The target was a hemerythrin-like domain-containing protein from Archaea.

Target sequence: MSLVELTEEQKQEHRVIEEALNILDRISGRLENDRNVDPEIIRKTLDFLRTFADKCHHGKEQDLLFAALEIKGMSRKESPIGLLVREHEIARNYIQNMERALKDYKMGDETADKDIVQNACMYIELLRQHIDKEDDLLYPMAEKNLSNTEKKEILDAYDRFESEIIGEGVHERYHQMIEDLKTRIE

Starting minibinder sequence: MKYTEKEIKEFEEFAKKHGKGIKLVLKDMDVSKLPKTEGMSDNQKFFYGALRYFAENPDKLKLR

Modelled complex:
Amino acid sequence: MSLVELTEEQKQEHRVIEEALNILDRISGRLENDRNVDPEIIRKTLDFLRTFADKCHHGKEQDLLFAALEIKGMSRKESPIGLLVREHEIARNYIQNMERALKDYKMGDETADKDIVQNACMYIELLRQHIDKEDDLLYPMAEKNLSNTEKKEILDAYDRFESEIIGEGVHERYHQMIEDLKTRIE
Amino acid sequence: MKYTEKEIKEFEEFAKKHGKGIKLVLKDMDVSKLPKTEGMSDNQKFFYGALRYFAENPDKLKLR
């Protein structure tokens, strides 16, 4: 019987999220150099971060993976899980701040680009370290503390979560959107 | 806290693969708040033991 690899899908999602972080970094650099950036590029990047990274990826972690680890005795209060949950909340706030600033940017507010840059820089720094903590430490720990049966149940629940919360085929459309954005921000 | 030579070797092997994650977590956590491990599974005891060991011996992570 082959081993169930629970966290490989989440690691693959991290690679796509990291591509979005690279795109956001390039947007920030252009804004810092007083270059115009098509607001639609910014909007699509933030939509990816809101939907793919926050609603779907972090949602699966909090509602399914971290919940299963809590049942196994890894309290949110006294473990790295609590740290990661707080980081999800902080990241969400940075996305919200950028979304508000984008509205002002579209209306020609010349100070809105500074708000986008500031929140983008903080989001990128937070998310890169956050991903490293999960890939390098939390996910290996989760693999060791969950049975194959528990891992299979979580993987099945991921599929239902994706279908119910963000919709059939939406996950793959976001992969394509990232590839398109990489070309447009070159 | 005292650890056997076997435990130390296991922590150091763990850190060869996972030392970056350990360092980042310890940077952002107060290790004194980690739970007592009495009654936990062997995997959980090992995990919290490794975190404590490297919090007490941060120079051991610099080798990776």
């Amino acid at each position: 019987m082959s081993l169930v690899e629970l966290t490989e899908e989440q690691k693959q999602e991290h690679r796509v999220i990291e591509e979005a972080l690279n795109i956001l970094d390039r947007i920030s650099g252009r804004l810092e150099n007083d270059r115009n950036v098509d607001p639609e590029i910014i909007r699509k990047t933030l939509d990816f971060l809101r939907t793919f990274a926050d609603k779907c990826h972090h949602g699966k972690e909090q509602d399914l993976l971290f919940a299963a680890l809590e049942i196994k005795g890894m309290s949110r209060k006294e473990s790295p899980i609590g740290l990661l949950v707080r980081e999800h909340e902080i990241a969400r706030n940075y996305i919200q701040n950028m979304e508000r600033a984008l509205k002002d940017y579209k209306m020609g507010d010349e100070t809105a680009d500074k708000d986008i840059v500031q929140n983008a820089c903080m989001y990128i720094e937070l998310l890169r370290q956050h991903i490293d903590k999960e890939d390098d430490l939390l996910y290996p720990m989760a693999e060791k503390n969950l049975s194959n049966t528990e891992k299979k149940e979580i993987l099945d629940a991921y599929d239902r979560f994706e279908s119910e919360i963000i919709g059939e085929g939406v996950h793959e459309r976001y992969h394509q959107m990232i590839e398109d954005l990489k070309t447009r921000i070159e | 806290m005292k650890y056997t030579e076997k435990e130390i070797k296991e922590f150091e092997e763990f850190a060869k693969k996972h030392g970056k994650g350990i360092k980042l977590v310890l940077k952002d956590m107060d290790v004194s708040k980690l739970p007592k491990t009495e009654g936990m599974s062997d995997n959980q005891k090992f995990f919290y033991g490794a975190l404590r060991y490297f919090a007490e011996n941060p120079d051991k992570l610099k080798l990776r």

All structures and outcomes below were computational predictions, and none was measured in the laboratory.

## Trial 1

H18N+L51P was applied to the starting design, the initial template. H18, in the binder's first helix, had hydrogen-bonded to the backbone of target D136 and rested against P140; L51, in its second helix, had grazed target P80 and L137. The variant scored above the template and replaced it. N18 lay against target D136 and P140, P51 brushed M141, and binder F14 gained contact with P140 and M141. This repacking may have offset the lost hydrogen bond, although neither substitution could be credited alone.

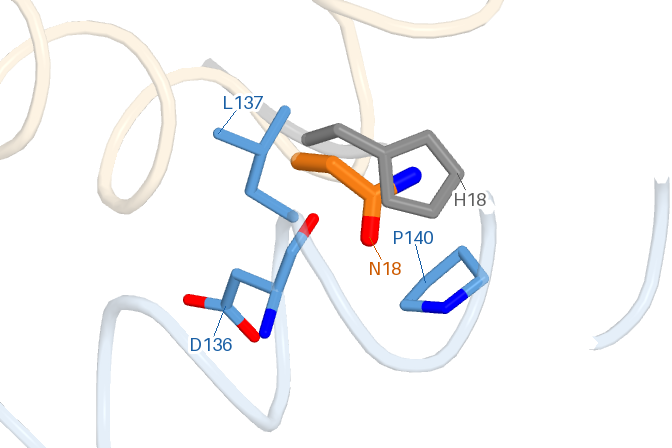
H18N is shown near target D136, L137 and P140, with the old side chain in gray, the new one in orange and target residues in blue. Throughout, dashed lines are the polar contacts of just the one model drawn; a bond that most other predictions lack is treated as absent in the text.

## Trial 2

M40R+L61I altered two binder loop residues, neither in steady contact with the target. Predicted binding was much weaker. The new side chains made no lasting contact either, but the pose shifted: binder N43 left target N145, and binder Q44 lost its hydrogen bond to the target G73 backbone. Local contacts did not explain the shift.

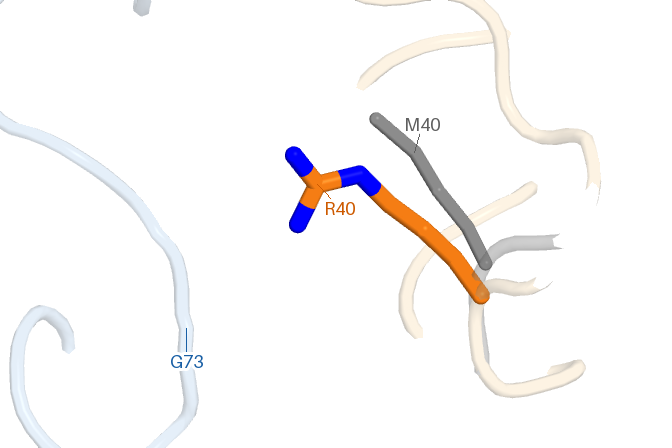
M40R is shown with target G73.

## Trial 3

In K27F+D28L+L34F+N43H, the original K27 had hydrogen-bonded to target Q129, and D28 had formed a salt bridge with target K133 beside L83 and the like-charged E87. L34 had skimmed target E78 and S79, while N43 had contacted N145. The set was predicted to be strongly deleterious, and no reliable binding mode emerged. Replacing two charged residues with hydrophobic ones probably left their polar partners unsatisfied.

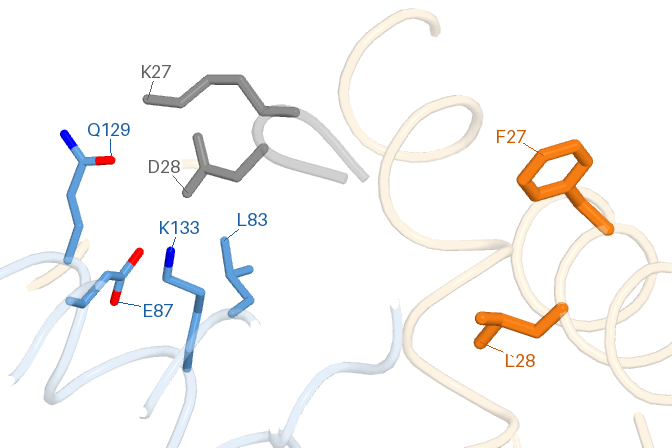
D28L and K27F are overlaid on the template pose near target L83, E87, Q129 and K133.

## Trial 4

N43E+F46I changed the second helix, where N43 had met target N145 and F46 had lain against target M141 and K144. The pair scored far below the template and could not be placed with confidence. Branched isoleucine may have covered those long target side chains less well than an aromatic ring, though the added charge could also have been responsible.

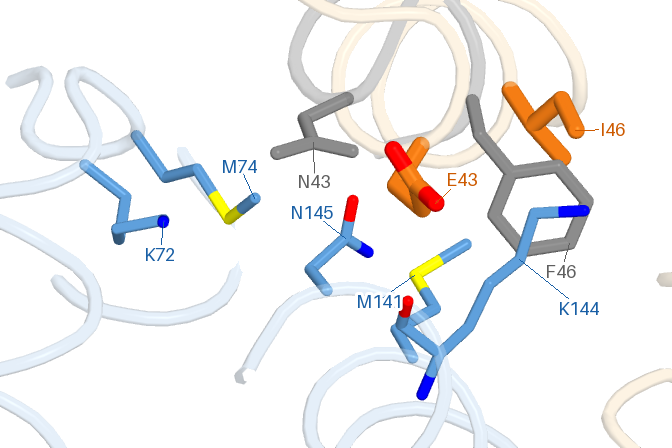
N43E and F46I are overlaid on the template pose near target K72, M74, M141, K144 and N145.

## Trial 5

L24K+M40R+G49N+P51L included a return to leucine at position 51. L24, in the first helix, had packed against target Q129, D132 and K133; M40 and G49 had lacked steady contacts, and P51 had grazed target M141. The combination was predicted to stabilize the complex and became the template.

K24 kept the leucine's contacts and added a salt bridge to target D132, as lysine's hydrocarbon stem and charged tip allow. R40 paired with target E78 and hydrogen-bonded to the G73 backbone, L51 settled against target L137, and N49 remained uninvolved. Charge pairing probably helped, but R40 had found no partner in trial 2, so its value seemed to depend on context.

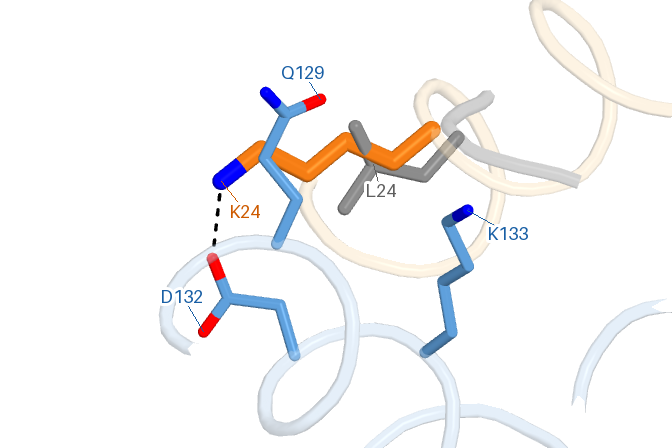
L24K is shown with target Q129, D132 and K133.

## Trial 6

K20R+G21A+K24Q+R40F came next. K20 and K24 had both formed salt bridges with target D132, the G21 backbone had hydrogen-bonded to target D136, and R40 had engaged target G73 and E78. Predicted binding fell sharply, leaving no dependable pose. Glutamine and phenylalanine could not preserve the charge pairs, and alanine may have crowded the close approach to D136.

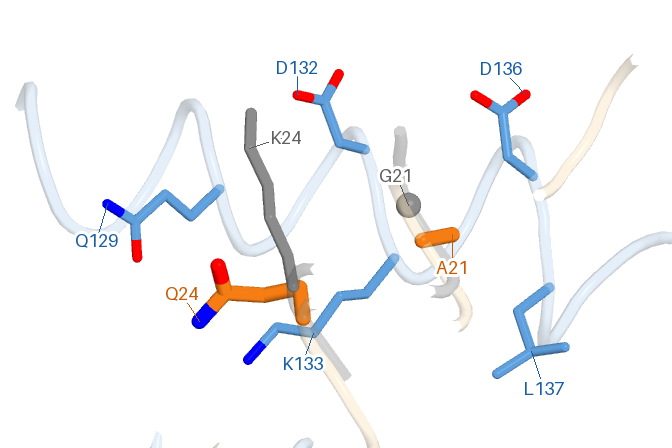
K24Q and G21A are shown with target Q129, D132, K133, D136 and L137.

## Trial 7

N18F+K24E replaced an asparagine lying against target D136 and a lysine paired with target D132. It was predicted to destabilize the complex severely, and the binder's placement became uncertain. Glutamate probably repelled D132, while phenylalanine may have suited the acidic D136 poorly.

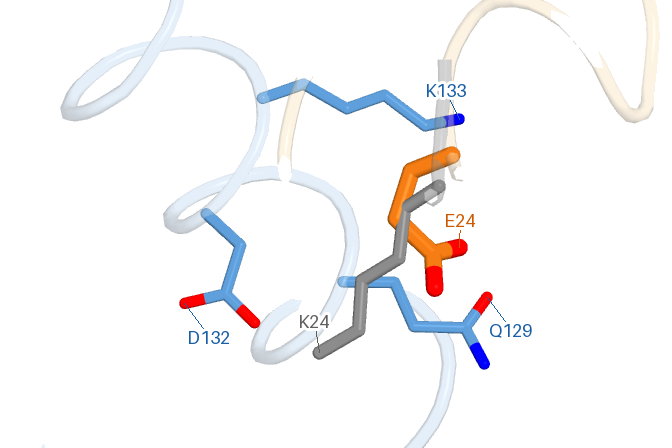
K24E is shown with target Q129, D132 and K133.

## Trial 8

In F14Y+K17P+K33A+F47Q, F14 had rested on target L137 and P140, and F47 on target P140, M141 and K144. K17 and K33 had only brushed target D136 and E78, respectively. The variant ranked far below the template. Y14 made marginal contacts, as did P17 and A33; Q47 retained target M141 and hydrogen-bonded to N145, while binder Q44 lost target M74 and N145. Reduced hydrophobic coverage was a plausible cause, as was proline within the first helix.

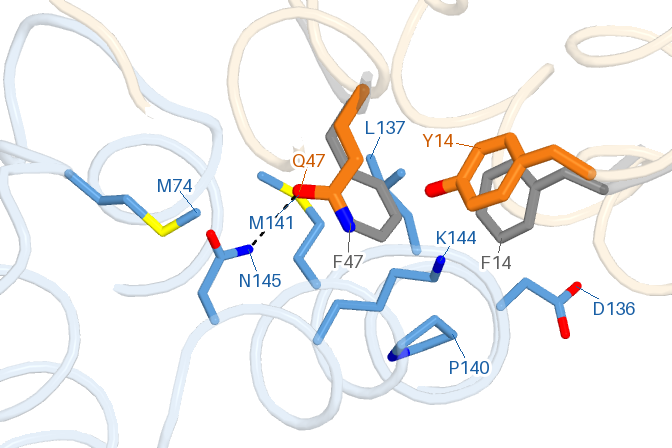
F47Q and F14Y are shown with target M74, D136, L137, P140, M141, K144 and N145.

## Trial 9

F14M+K20R+D28E+L51E involved two nonpolar residues, F14 on target L137 and P140 and L51 on L137, and the salt bridges from K20 to target D132 and D28 to target K133. The predicted effect was highly deleterious, with no convincing pose. Glutamate at 51 would have put a charge beside L137, and the longer acid at 28 may have approached target E87 too closely.

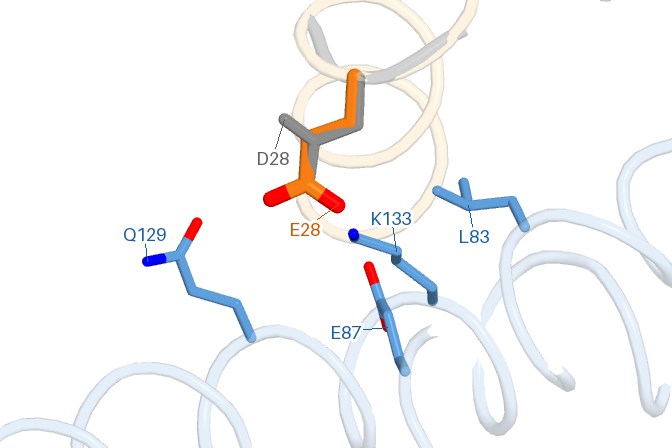
D28E is overlaid on the template pose near target L83, E87, Q129 and K133.

## Trial 10

Of the residues changed by K17F+M29V+L34N+S41Y, only M29, in the loop between the helices, had packed firmly, against target P80. K17 had grazed target D136, L34 target E78 to P80, and S41 target N145. Binding was predicted to be far weaker, and no pose was well supported. Valine and asparagine may have weakened the loop's nonpolar packing, but the sparse contacts left the cause unclear.

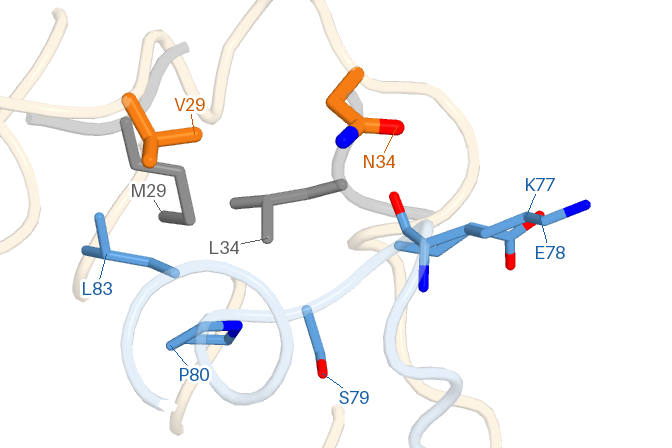
M29V and L34N are overlaid on the template pose near target K77, E78, S79, P80 and L83.

## Trial 11

K24E+Y48D changed the lysine paired with target D132 and a second-helix tyrosine lightly touching target M74, E78 and S79. The result scored well below the template, a large drop, and lacked a reliable pose. Both new carboxylates would have faced acidic target residues, consistent with the repulsion inferred in trial 7, although K24E was never tested alone.

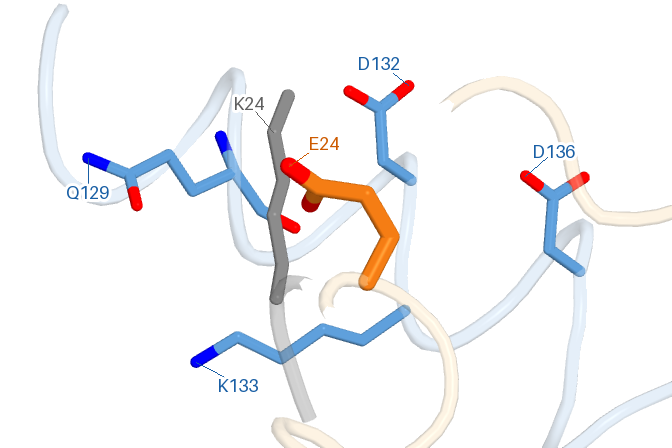
K24E is overlaid on the template pose near target Q129, D132, K133 and D136.

## Trial 12

In K17H+L34Q+N43S+F47L, K17 had skimmed target D136 and L34 target E78 to P80. N43 had contacted target K144 and hydrogen-bonded to its backbone, and F47 had covered target P140, M141 and K144. Strong destabilization was predicted, with the binder's position unresolved. The smaller residues at 43 and 47 may have fallen short of their partners; as in trial 8, a large decline accompanied removal of the F47 ring.

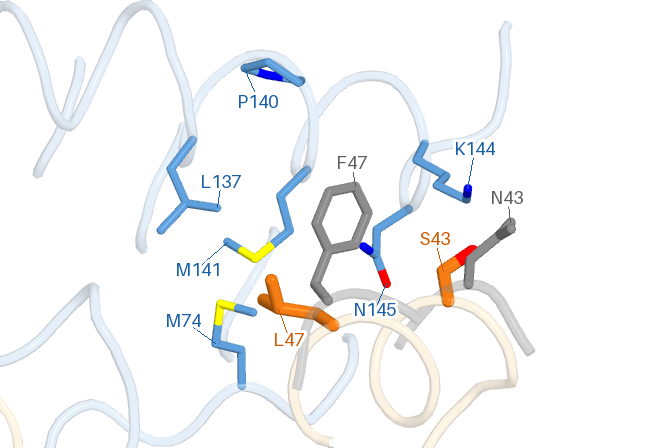
F47L and N43S are shown with target M74, L137, P140, M141, K144 and N145.

## Trial 13

A50M+L61I changed a second-helix alanine and a leucine near the binder's C terminus, neither steadily touching the target. The pair was predicted to be beneficial and was adopted as the template. M50 just reached target L137, which binder F14 no longer packed against, and I61 stayed clear. Meanwhile, binder M29 packed against target S79, and the backbones of binder D30 and K33 hydrogen-bonded to that serine. The benefit was probably indirect, through a better-seated loop; L61I had also appeared in the much poorer variant of trial 2.

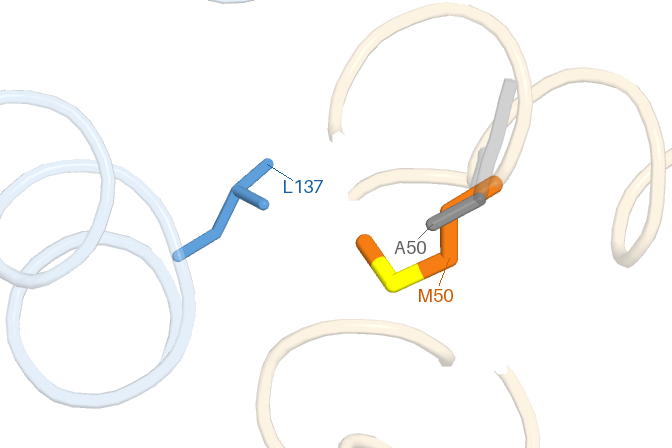
A50M is shown with target L137.

## Trial 14

K24R+Q44R altered the lysine paired with target D132 and a second-helix glutamine that had contacted target M74 and hydrogen-bonded with the K72 backbone and with N145. The variant scored far below the template. R24 kept the lysine's interactions, and R44 merely switched one hydrogen bond from target K72 to G73. However, binder M29, D30 and K33 all disengaged from target S79. That loss may have mattered more than the local changes, which did not explain the decline.

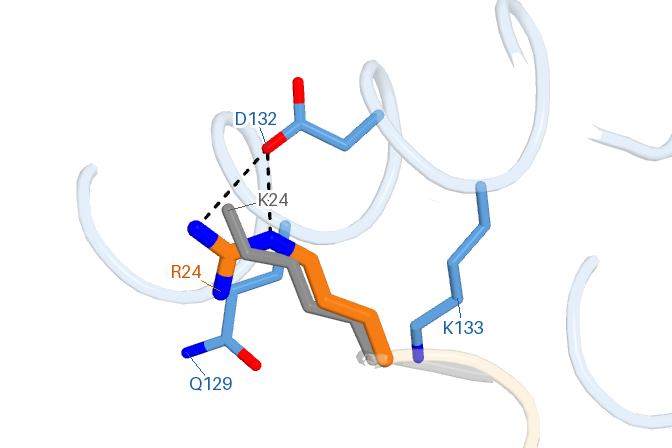
K24R is shown with target Q129, D132 and K133.

## Trial 15

P35D+Q44V replaced a loop proline resting on target E78 and the glutamine engaging target K72, M74 and N145. Predicted binding weakened greatly. D35 hydrogen-bonded to target S75 instead, and V44 only packed against target G73. Binder F14 and N43 gained packing, but binder D30, K33 and L34 lost target S79. Valine's missing amide and the loss of proline's rigidity may both have contributed.

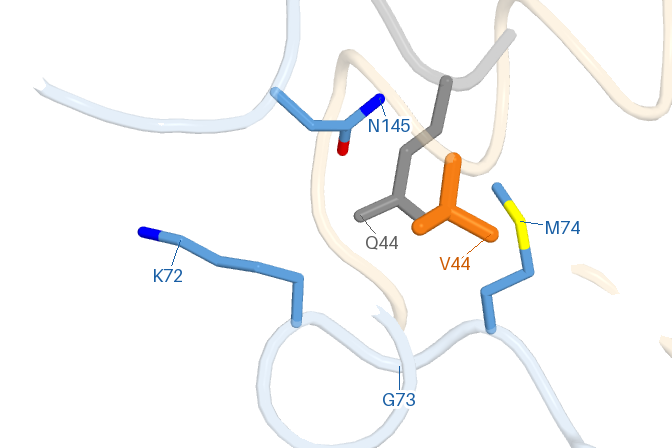
Q44V is shown with target K72, G73, M74 and N145.

## Final design and target preferences

The best design was that of trial 13, carrying H18N+L24K+M40R+G49N+A50M+L61I. It scored far above the starting design, with a confidently predicted interface.

Final sequence: MKYTEKEIKEFEEFAKKNGKGIKKVLKDMDVSKLPKTEGRSDNQKFFYNMLRYFAENPDKIKLR

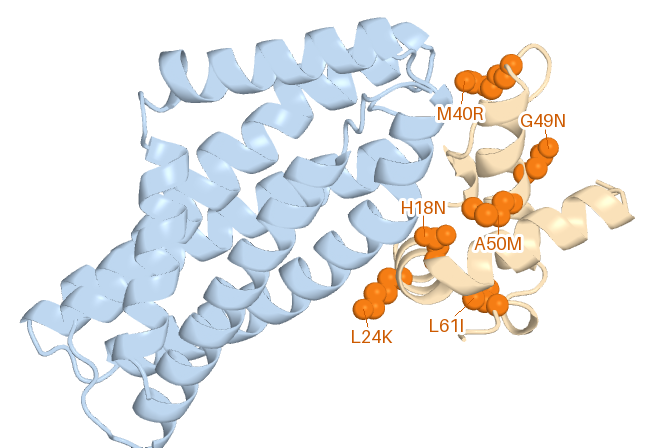
The final complex is shown with the target in pale blue, the binder in pale orange and side chains differing from the start as orange spheres.

Because substitutions were always combined, preferences at individual positions remained inferences. Along the first helix, the predictions favored complementary polar residues: K20 and K24 against target D132, D28 against target K133, and the small G21 and N18 beside target D136. The target's nonpolar patch of L137, P140 and M141 was best served by aromatic F14 and F47, supported by V25 and L51.

The favored binder loop held target S79 through M29, L34 and the backbones of D30 and K33, and met target E78 with P35 and positively charged R40. In the second helix, the amides N43 and Q44 were preferred, engaging target K144 and target K72, M74 and N145, respectively.

The predictions disfavored variants that placed acids near target D132, E78 or L137, removed the F47 ring, replaced either second-helix amide at 43 or 44, or loosened the loop from target S79. Even charge-preserving exchanges at binder positions 20, 24 and 28 appeared only in much poorer designs.